Minibinder substitutions against a bacterial HEAT repeat protein

A tryptophan, set in a helix near tyrosines and histidines, was the most distinctive residue of this site on the target, a bacterial HEAT repeat domain-containing protein. The binder was a 70-residue minibinder. All structures and changes in binding described here were predicted, and none was measured.

Target sequence: MISKTTLSMISLVGVLKHRDEDARLNAVAGLKNQRKLAMVARHDPSYAVREAAVMHLDNQKVVSYIALNDEDFHVRLAAVNRLTEQSMVAYIAQRDPDYHVRLAAVRRLEDQQVLAEIALYDAEWIVNNEAIARLNDRMALKAIRRKHISMLAHKAATERLRVLDELEDAARLEAQENNE

Starting binder: SRERLEELRREAAEFLREASEKQARWLRARNSPDPDALDRFEDENEEEISRLFDKYIDLYRREIEEAERS

The two are predicted to dock like this:
């Protein structure tokens, strides 16, 4: 059983930590020095402060390290949103243990083959749905309709195919009108 | 807020119950030896499947929004 004195100390430490955290958050908001930002992003004990620092980082080597290694998914998610290399985005989209991070990566992913794999095999319907919505490969969409065990993924692929048909028909009609 | 999160959780639980029942029936129709069974199931349940899909999209968007706020 925790004593009253111990409980009081735990509560006070929490309050002081929050006060210091707010000050560090404010300082990070104005911080321009990339080396200092990288130090904060890697090492601050508060995930909120690390996340804030990541939002201002330019160095892709540091951003990639954080995206792969930070223990907190909010920080990894912020890092994914800062990545510029498609190969790293694709790696995270397929491998991060947290579906929020995978979803953020899928939203930025350009590789149609990787999107098709995620659409078929990700454990989370939310991630499957986003990947399906970004597919333009009709054969991949037909395979999802045929293979995926989820009723909702089957419907999402059906709707995406309909959208693609509508876009193709609209383009054809516009071309006819311009030629006439 | 705590109120929005509690409502979201309640709606998600109801959705899971309804979706699980339809998912099971959908899968049985898909695996049926009758080649028309899935089409017939989807035709007979078109409005409900569409409602479930729309509800799922709504719930996941709200879940993402709450995660981004926290």
């Amino acid at each position: 059983m925790i004593s009253k004195t111990t409980l009081s100390m735990i509560s006070l430490v929490g309050v002081l930590k929050h006060r210091d955290e707010d000050a560090r958050l404010n300082a990070v908001a104005g911080l321009k020095n990339q080396r200092k930002l990288a130090m904060v992003a890697r090492h601050d004990p508060s995930y909120a402060v690390r996340e804030a620092a990541v939002m201002h980082l330019d160095n892709q080597k540091v951003v990639s390290y954080i995206a792969l290694n930070d223990e907190d998914f909010h920080v990894r998610l912020a890092a994914v949103n800062r990545l510029t290399e498609q190969s790293m985005v694709a790696y995270i989209a397929q491998r991060d243990p947290d579906y929020h991070v995978r979803l953020a990566a899928v939203r930025r992913l350009e590789d149609q083959q990787v999107l098709a794999e995620i659409a078929l095999y990700d454990a989370e319907w939310i991630v499957n749905n986003e990947a399906i919505a970004r597919l333009n490969d009709r054969m991949a969409l037909k395979a999802i309709r045929r293979k995926h065990i989820s009723m909702l993924a089957h419907k999402a692929a059906t709707e995406r195919l309909r959208v693609l048909d509508e876009l193709e028909d609209a383009a054809r009609l516009e071309a006819q009108e311009n030629n006439e | 807020s705590r109120e929005r999160l509690e409502e979201l959780r309640r709606e998600a639980a109801e959705f899971l119950r309804e979706a699980s029942e339809k998912q099971a029936r959908w899968l049985r129709a898909r695996n049926s030896p009758d080649p028309d069974a899935l089409d017939r199931f989807e035709d007979e349940n078109e409005e409900e499947i569409s409602r479930l899909f729309d509800k799922y999209i709504d719930l996941y968007r709200r879940e993402i929004e709450e995660a981004e706020r926290s």

Each trial substituted binder residues in the baseline, the best design up to then. The starting baseline had no reliable placement on the target.

Trial 1, p.Phe53Val+p.Ser70Tyr, changed the binder's second helix and its tail, where no contacts could be assigned. Predicted affinity was lower. The variant also lacked a reliable placement, leaving the drop unexplained.

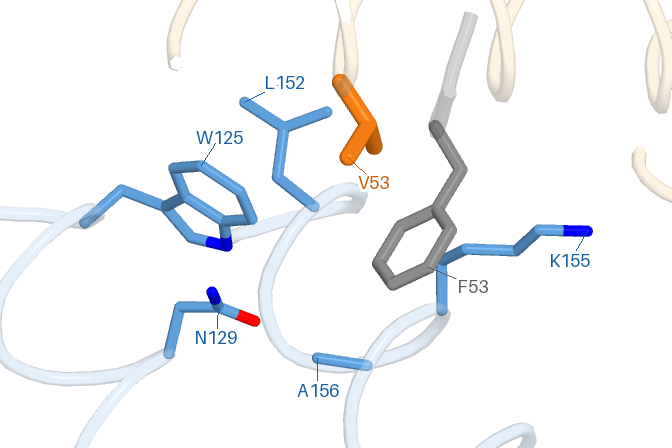
p.Phe53Val near target Trp125, Leu152 and Lys155, with the old side chain gray, the new one orange and target residues blue. Each close-up shows one of several predicted models, with close polar atoms joined by dashes; the discussion ignores those that don't recur across predictions.

Trial 2, p.Glu63Leu+p.Ile64Tyr, replaced neighbors in the second helix with no known partners. Predicted affinity was about the same, the placement stayed uncertain, and the baseline stood.

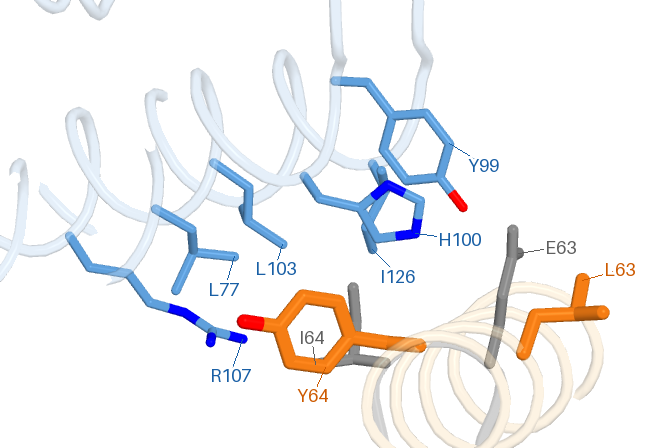
p.Glu63Leu+p.Ile64Tyr near target Tyr99, His100 and Leu103.

In trial 3, p.Ile64Ser gave that same isoleucine a small polar replacement. Predicted binding was essentially unchanged. The serine found no lasting partner and was not kept.

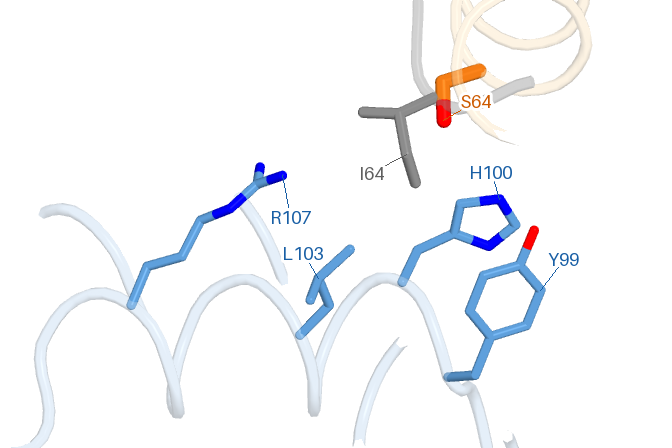
p.Ile64Ser near target Tyr99, His100 and Leu103.

Trial 4, p.Lys22Trp, replaced a first-helix lysine whose contacts were unknown. The variant was predicted to bind more weakly. With neither design placed reliably, no contact could explain this.

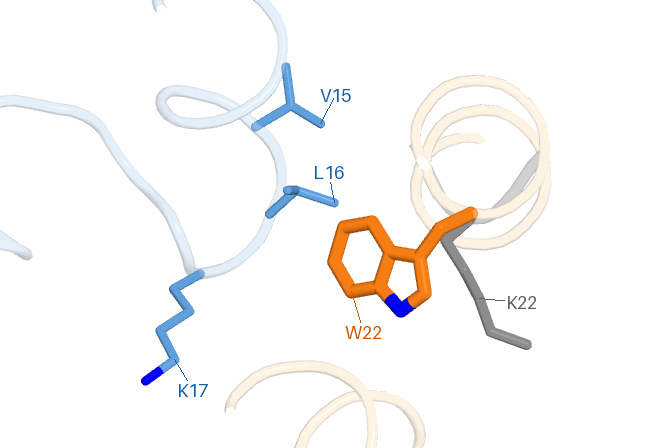
p.Lys22Trp near target Val15, Leu16 and Lys17, with the old binder laid onto the new pose.

Trial 5, p.Trp26Phe+p.Asp54Ala, changed one residue in each helix, neither with established contacts. Predicted affinity was higher, and this became the baseline. The binder now had a defined position, with Phe26 against target Met151 and His154 and Ala54 making no persistent contact. The smaller ring may have fitted better, or alanine may have stabilized the helix; the trial could not separate them.

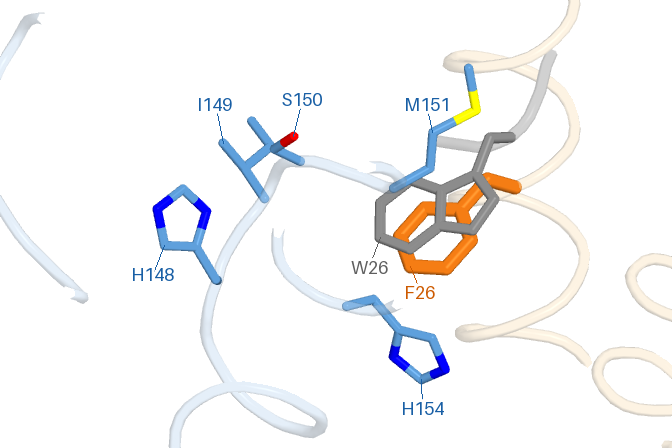
p.Trp26Phe near target Ile149, Met151 and His154.

Trial 6, p.Leu38Val, shortened a second-helix leucine that grazed target His154. Predicted affinity fell. Valine still brushed that histidine and binder Phe26 gained contact with target Ile149, but binder Glu63 lost its hydrogen bond to target His100. Valine suits helices less well than leucine and may have shifted this one.

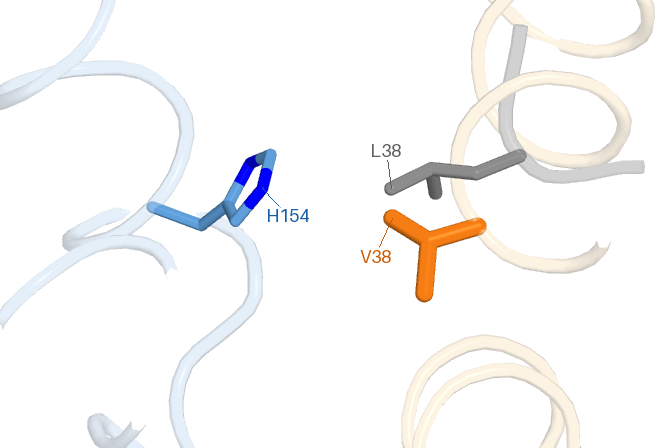
p.Leu38Val beside target His154.

Trial 7 was p.Ile49Gln+p.Glu63Leu, in the second helix. Ile49 had rested against target Lys155, and Glu63 had hydrogen-bonded to target Tyr99 and His100. The variant was predicted to bind much more weakly and could no longer be placed reliably. Glutamine is less suited to covering a lysine's hydrocarbon stem, and leucine's side chain cannot hydrogen-bond, so either could have contributed.

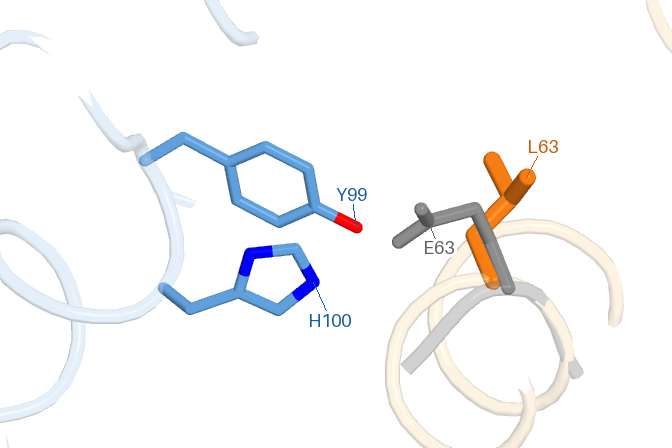
p.Glu63Leu near target Tyr99 and His100, with the variant laid onto the earlier pose.

Trial 8, p.Leu27Ala+p.Tyr60Leu, touched both helices. Leu27 had lain against target Ile149, while Tyr60 had contacted target Tyr99, Trp125 and Ile126 and hydrogen-bonded to Glu124. Predicted affinity was far lower. The binding mode became uncertain, plausibly because hydrophobic surface and a hydroxyl were lost together.

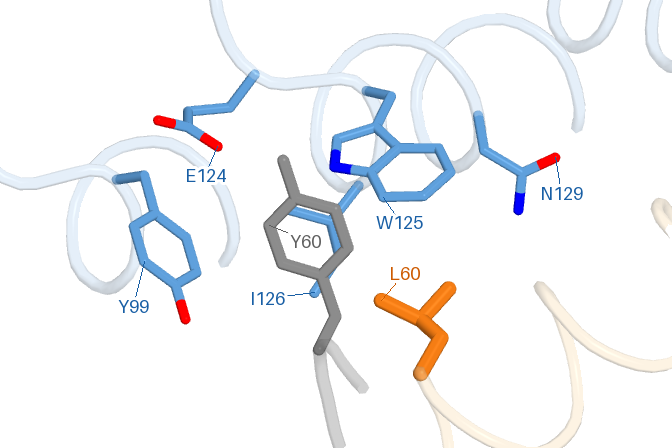
p.Tyr60Leu near target Tyr99, Glu124, Trp125 and Ile126.

Trial 9 made p.Gln23Leu+p.Phe26Tyr in the first helix. Gln23 had hydrogen-bonded to the backbone of target Ile149 and Met151 and touched Ser150; Phe26 had met target Met151 and His154. Much weaker binding was predicted, with no dependable placement. Leucine may have left those backbone groups unpaired, or the added hydroxyl may have crowded the ring's site.

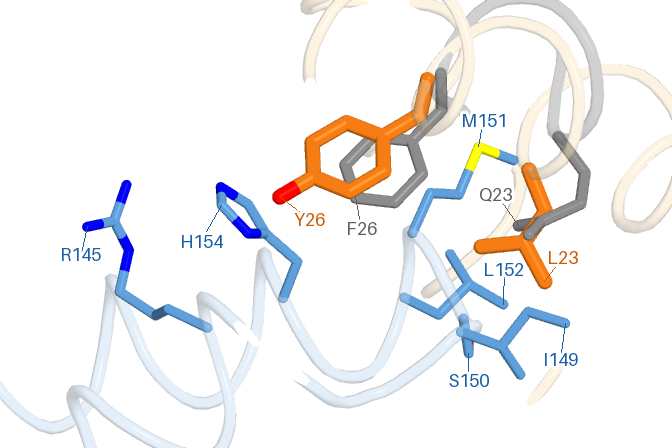
p.Gln23Leu+p.Phe26Tyr near target Ile149, Ser150, Met151 and His154, with the variant laid onto the earlier pose.

In trial 10, p.Asp43Arg+p.Ile57Leu altered two second-helix residues: Asp43, which had no regular target partner, and Ile57, which leaned on target Trp125. The design was predicted to bind more tightly and became the baseline. Leu57 kept the tryptophan contact and Arg43 stayed unengaged, but binder Glu42 gained a salt bridge to target Arg145 and contact with His154. Either substitution might have adjusted the helix to bring Glu42 into reach.

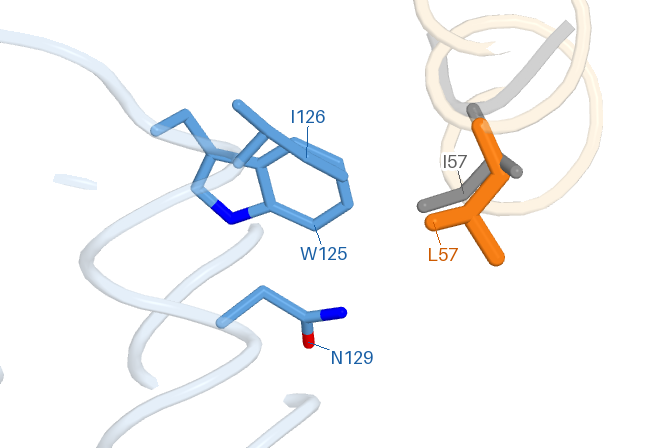
p.Ile57Leu near target Trp125, Ile126 and Asn129.

Trial 11, p.Arg61Leu, replaced a second-helix arginine with no sustained target contact. Predicted affinity dropped sharply, and the placement became unreliable. Interface contacts did not explain this; the arginine may have supported the binder's own fold or charge balance.

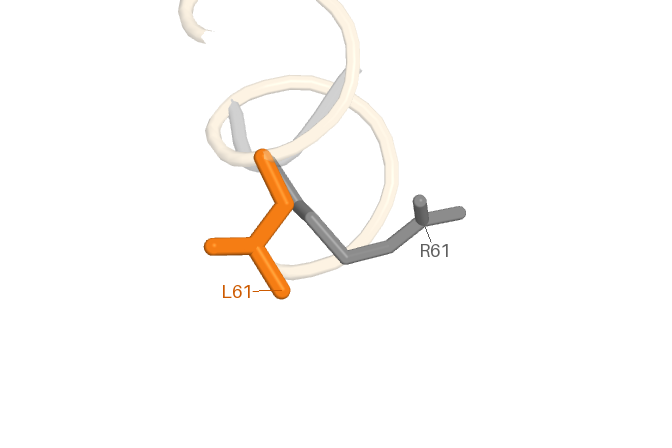
p.Arg61Leu, with the variant laid onto the earlier pose and no target residue close enough to draw.

Trial 12 combined p.Arg30Ile+p.Phe53Leu. Arg30, in the first helix, had lain along the target's Arg146, Lys147 and His148 and hydrogen-bonded to their backbone. Phe53 had nestled among target Trp125, Leu152, Lys155 and Ala156. The pair was predicted to bind far more weakly, and no clear binding mode remained. Isoleucine cannot supply those bonds, and leucine probably filled less of the ring's space.

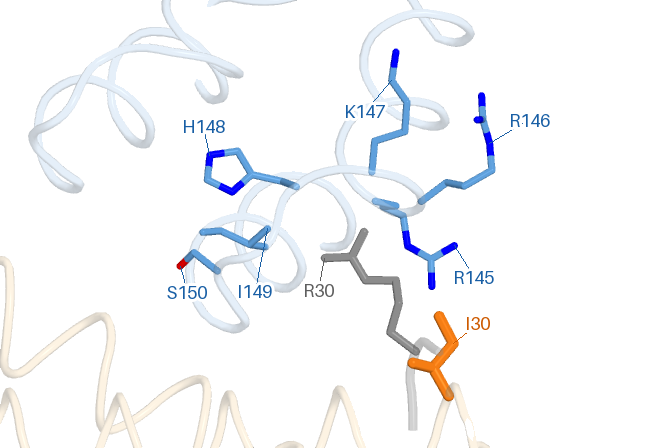
p.Arg30Ile near target Arg146, Lys147 and His148, with the variant laid onto the earlier pose.

Trial 13, p.Phe53Asp+p.Tyr60Trp, replaced two aromatics that both touched target Trp125, the tyrosine also bonding to target Glu124. Predicted affinity was much lower, and the binder's position was uncertain. A charge in a largely hydrophobic patch or a bulkier ring lacking the hydroxyl could each have been responsible.

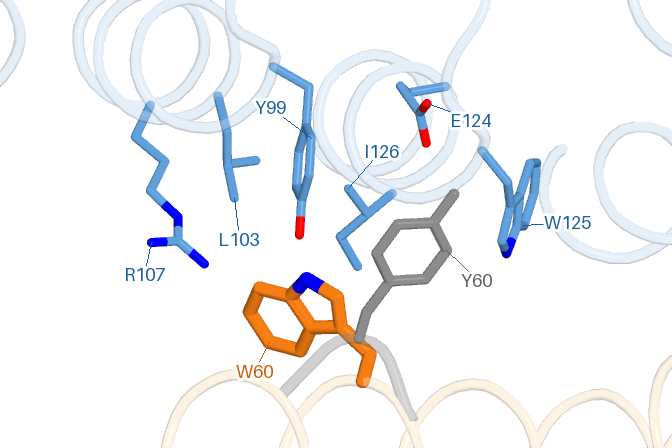
p.Tyr60Trp near target Tyr99, Glu124, Trp125 and Ile126.

Trial 14, p.Glu68Val, changed a residue at the end of the second helix that just reached target His74. Tighter binding was predicted, and the variant became the baseline. Valine lightly touched target Phe73, His74, Leu77 and His100. A nonpolar group may have suited these rings and the leucine better than a carboxylate, though the contacts were slight.

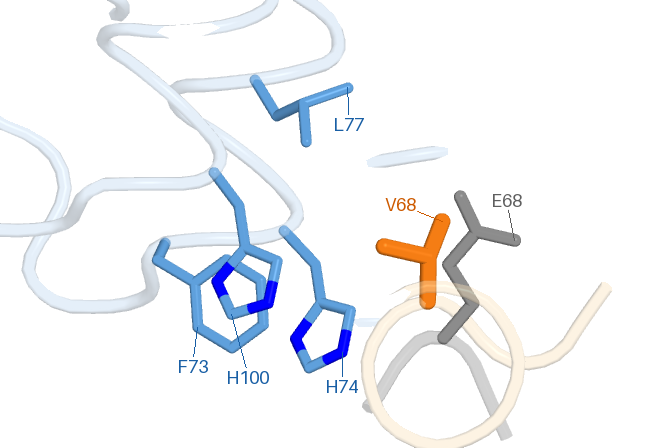
p.Glu68Val near target Phe73, His74, Leu77 and His100.

In trial 15, p.Phe53Ala alone removed the ring seated among target Trp125, Leu152, Lys155 and Ala156. Predicted affinity was far lower. Alanine only skimmed Trp125 and Leu152. Binder Tyr56 also lost target Leu152, and binder Tyr60 lost its contact and hydrogen bond with target Glu124. The ring probably both filled this patch and held its neighbors in place, consistent with the losses in every pair that replaced it.

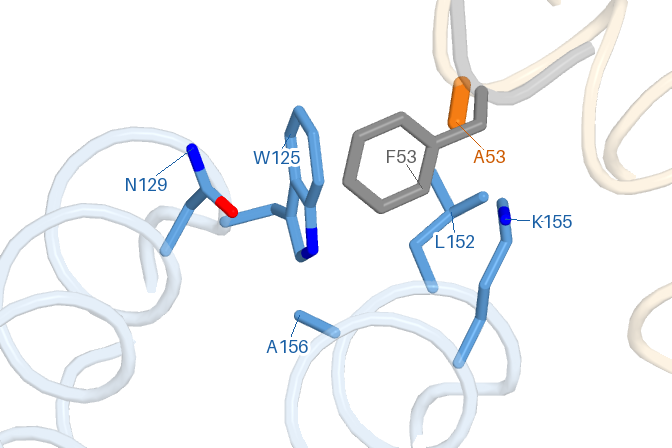
p.Phe53Ala near target Trp125, Leu152, Lys155 and Ala156.

Trial 16, p.Ile49Met, replaced the isoleucine lying against target Lys155. The variant was predicted to bind more weakly. Methionine touched target Met151 instead, suggesting that a flexible, unbranched chain covered the lysine less well, as may also have been true of glutamine.

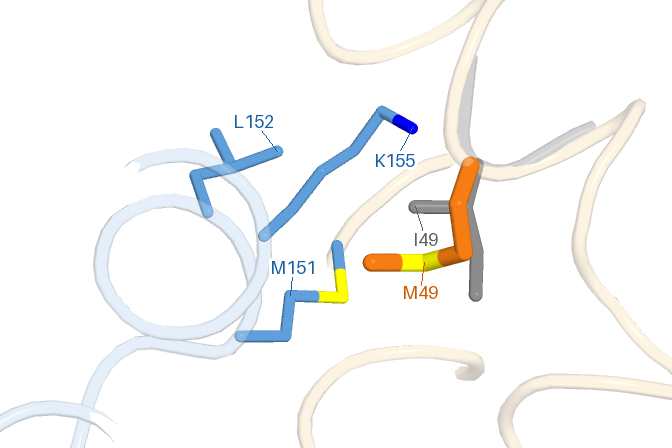
p.Ile49Met near target Met151, Leu152 and Lys155.

The best design came from trial 14 and carried p.Trp26Phe+p.Asp43Arg+p.Asp54Ala+p.Ile57Leu+p.Glu68Val. Its predicted affinity was far higher than that of the start, and its interface was modelled with confidence.

Final binder: SRERLEELRREAAEFLREASEKQARFLRARNSPDPDALDRFERENEEEISRLFAKYLDLYRREIEEAVRS

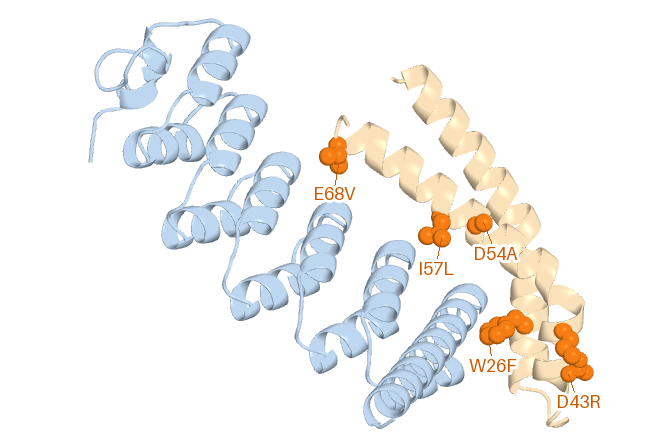
The final complex, with the target pale blue, the binder pale orange and side chains that differ from the start as orange spheres.

The predictions favored a hydrophobic center around target Trp125 and Leu152, supplied by binder Phe53, Tyr56, Leu57 and Tyr60. The evidence was firmest for the ring at 53. They also favored isoleucine at 49 against target Lys155, leucine at 38 beside target His154 and a nonpolar valine at 68.

Around that center, the favored design placed binder Phe26 on target Met151 and His154, and binder Leu27 on target Ile149. Binder Gln23 and Arg30 hydrogen-bonded to the target backbone, Tyr60 to target Glu124, and Glu63 to target Tyr99 and His100. These positions were only changed in pairs, so their individual importance remained uncertain. The predictions argued against shrinking the central aromatics, trading hydrogen-bonding side chains for hydrocarbons, and assuming that a residue without target contacts, such as binder Arg61, was free to change.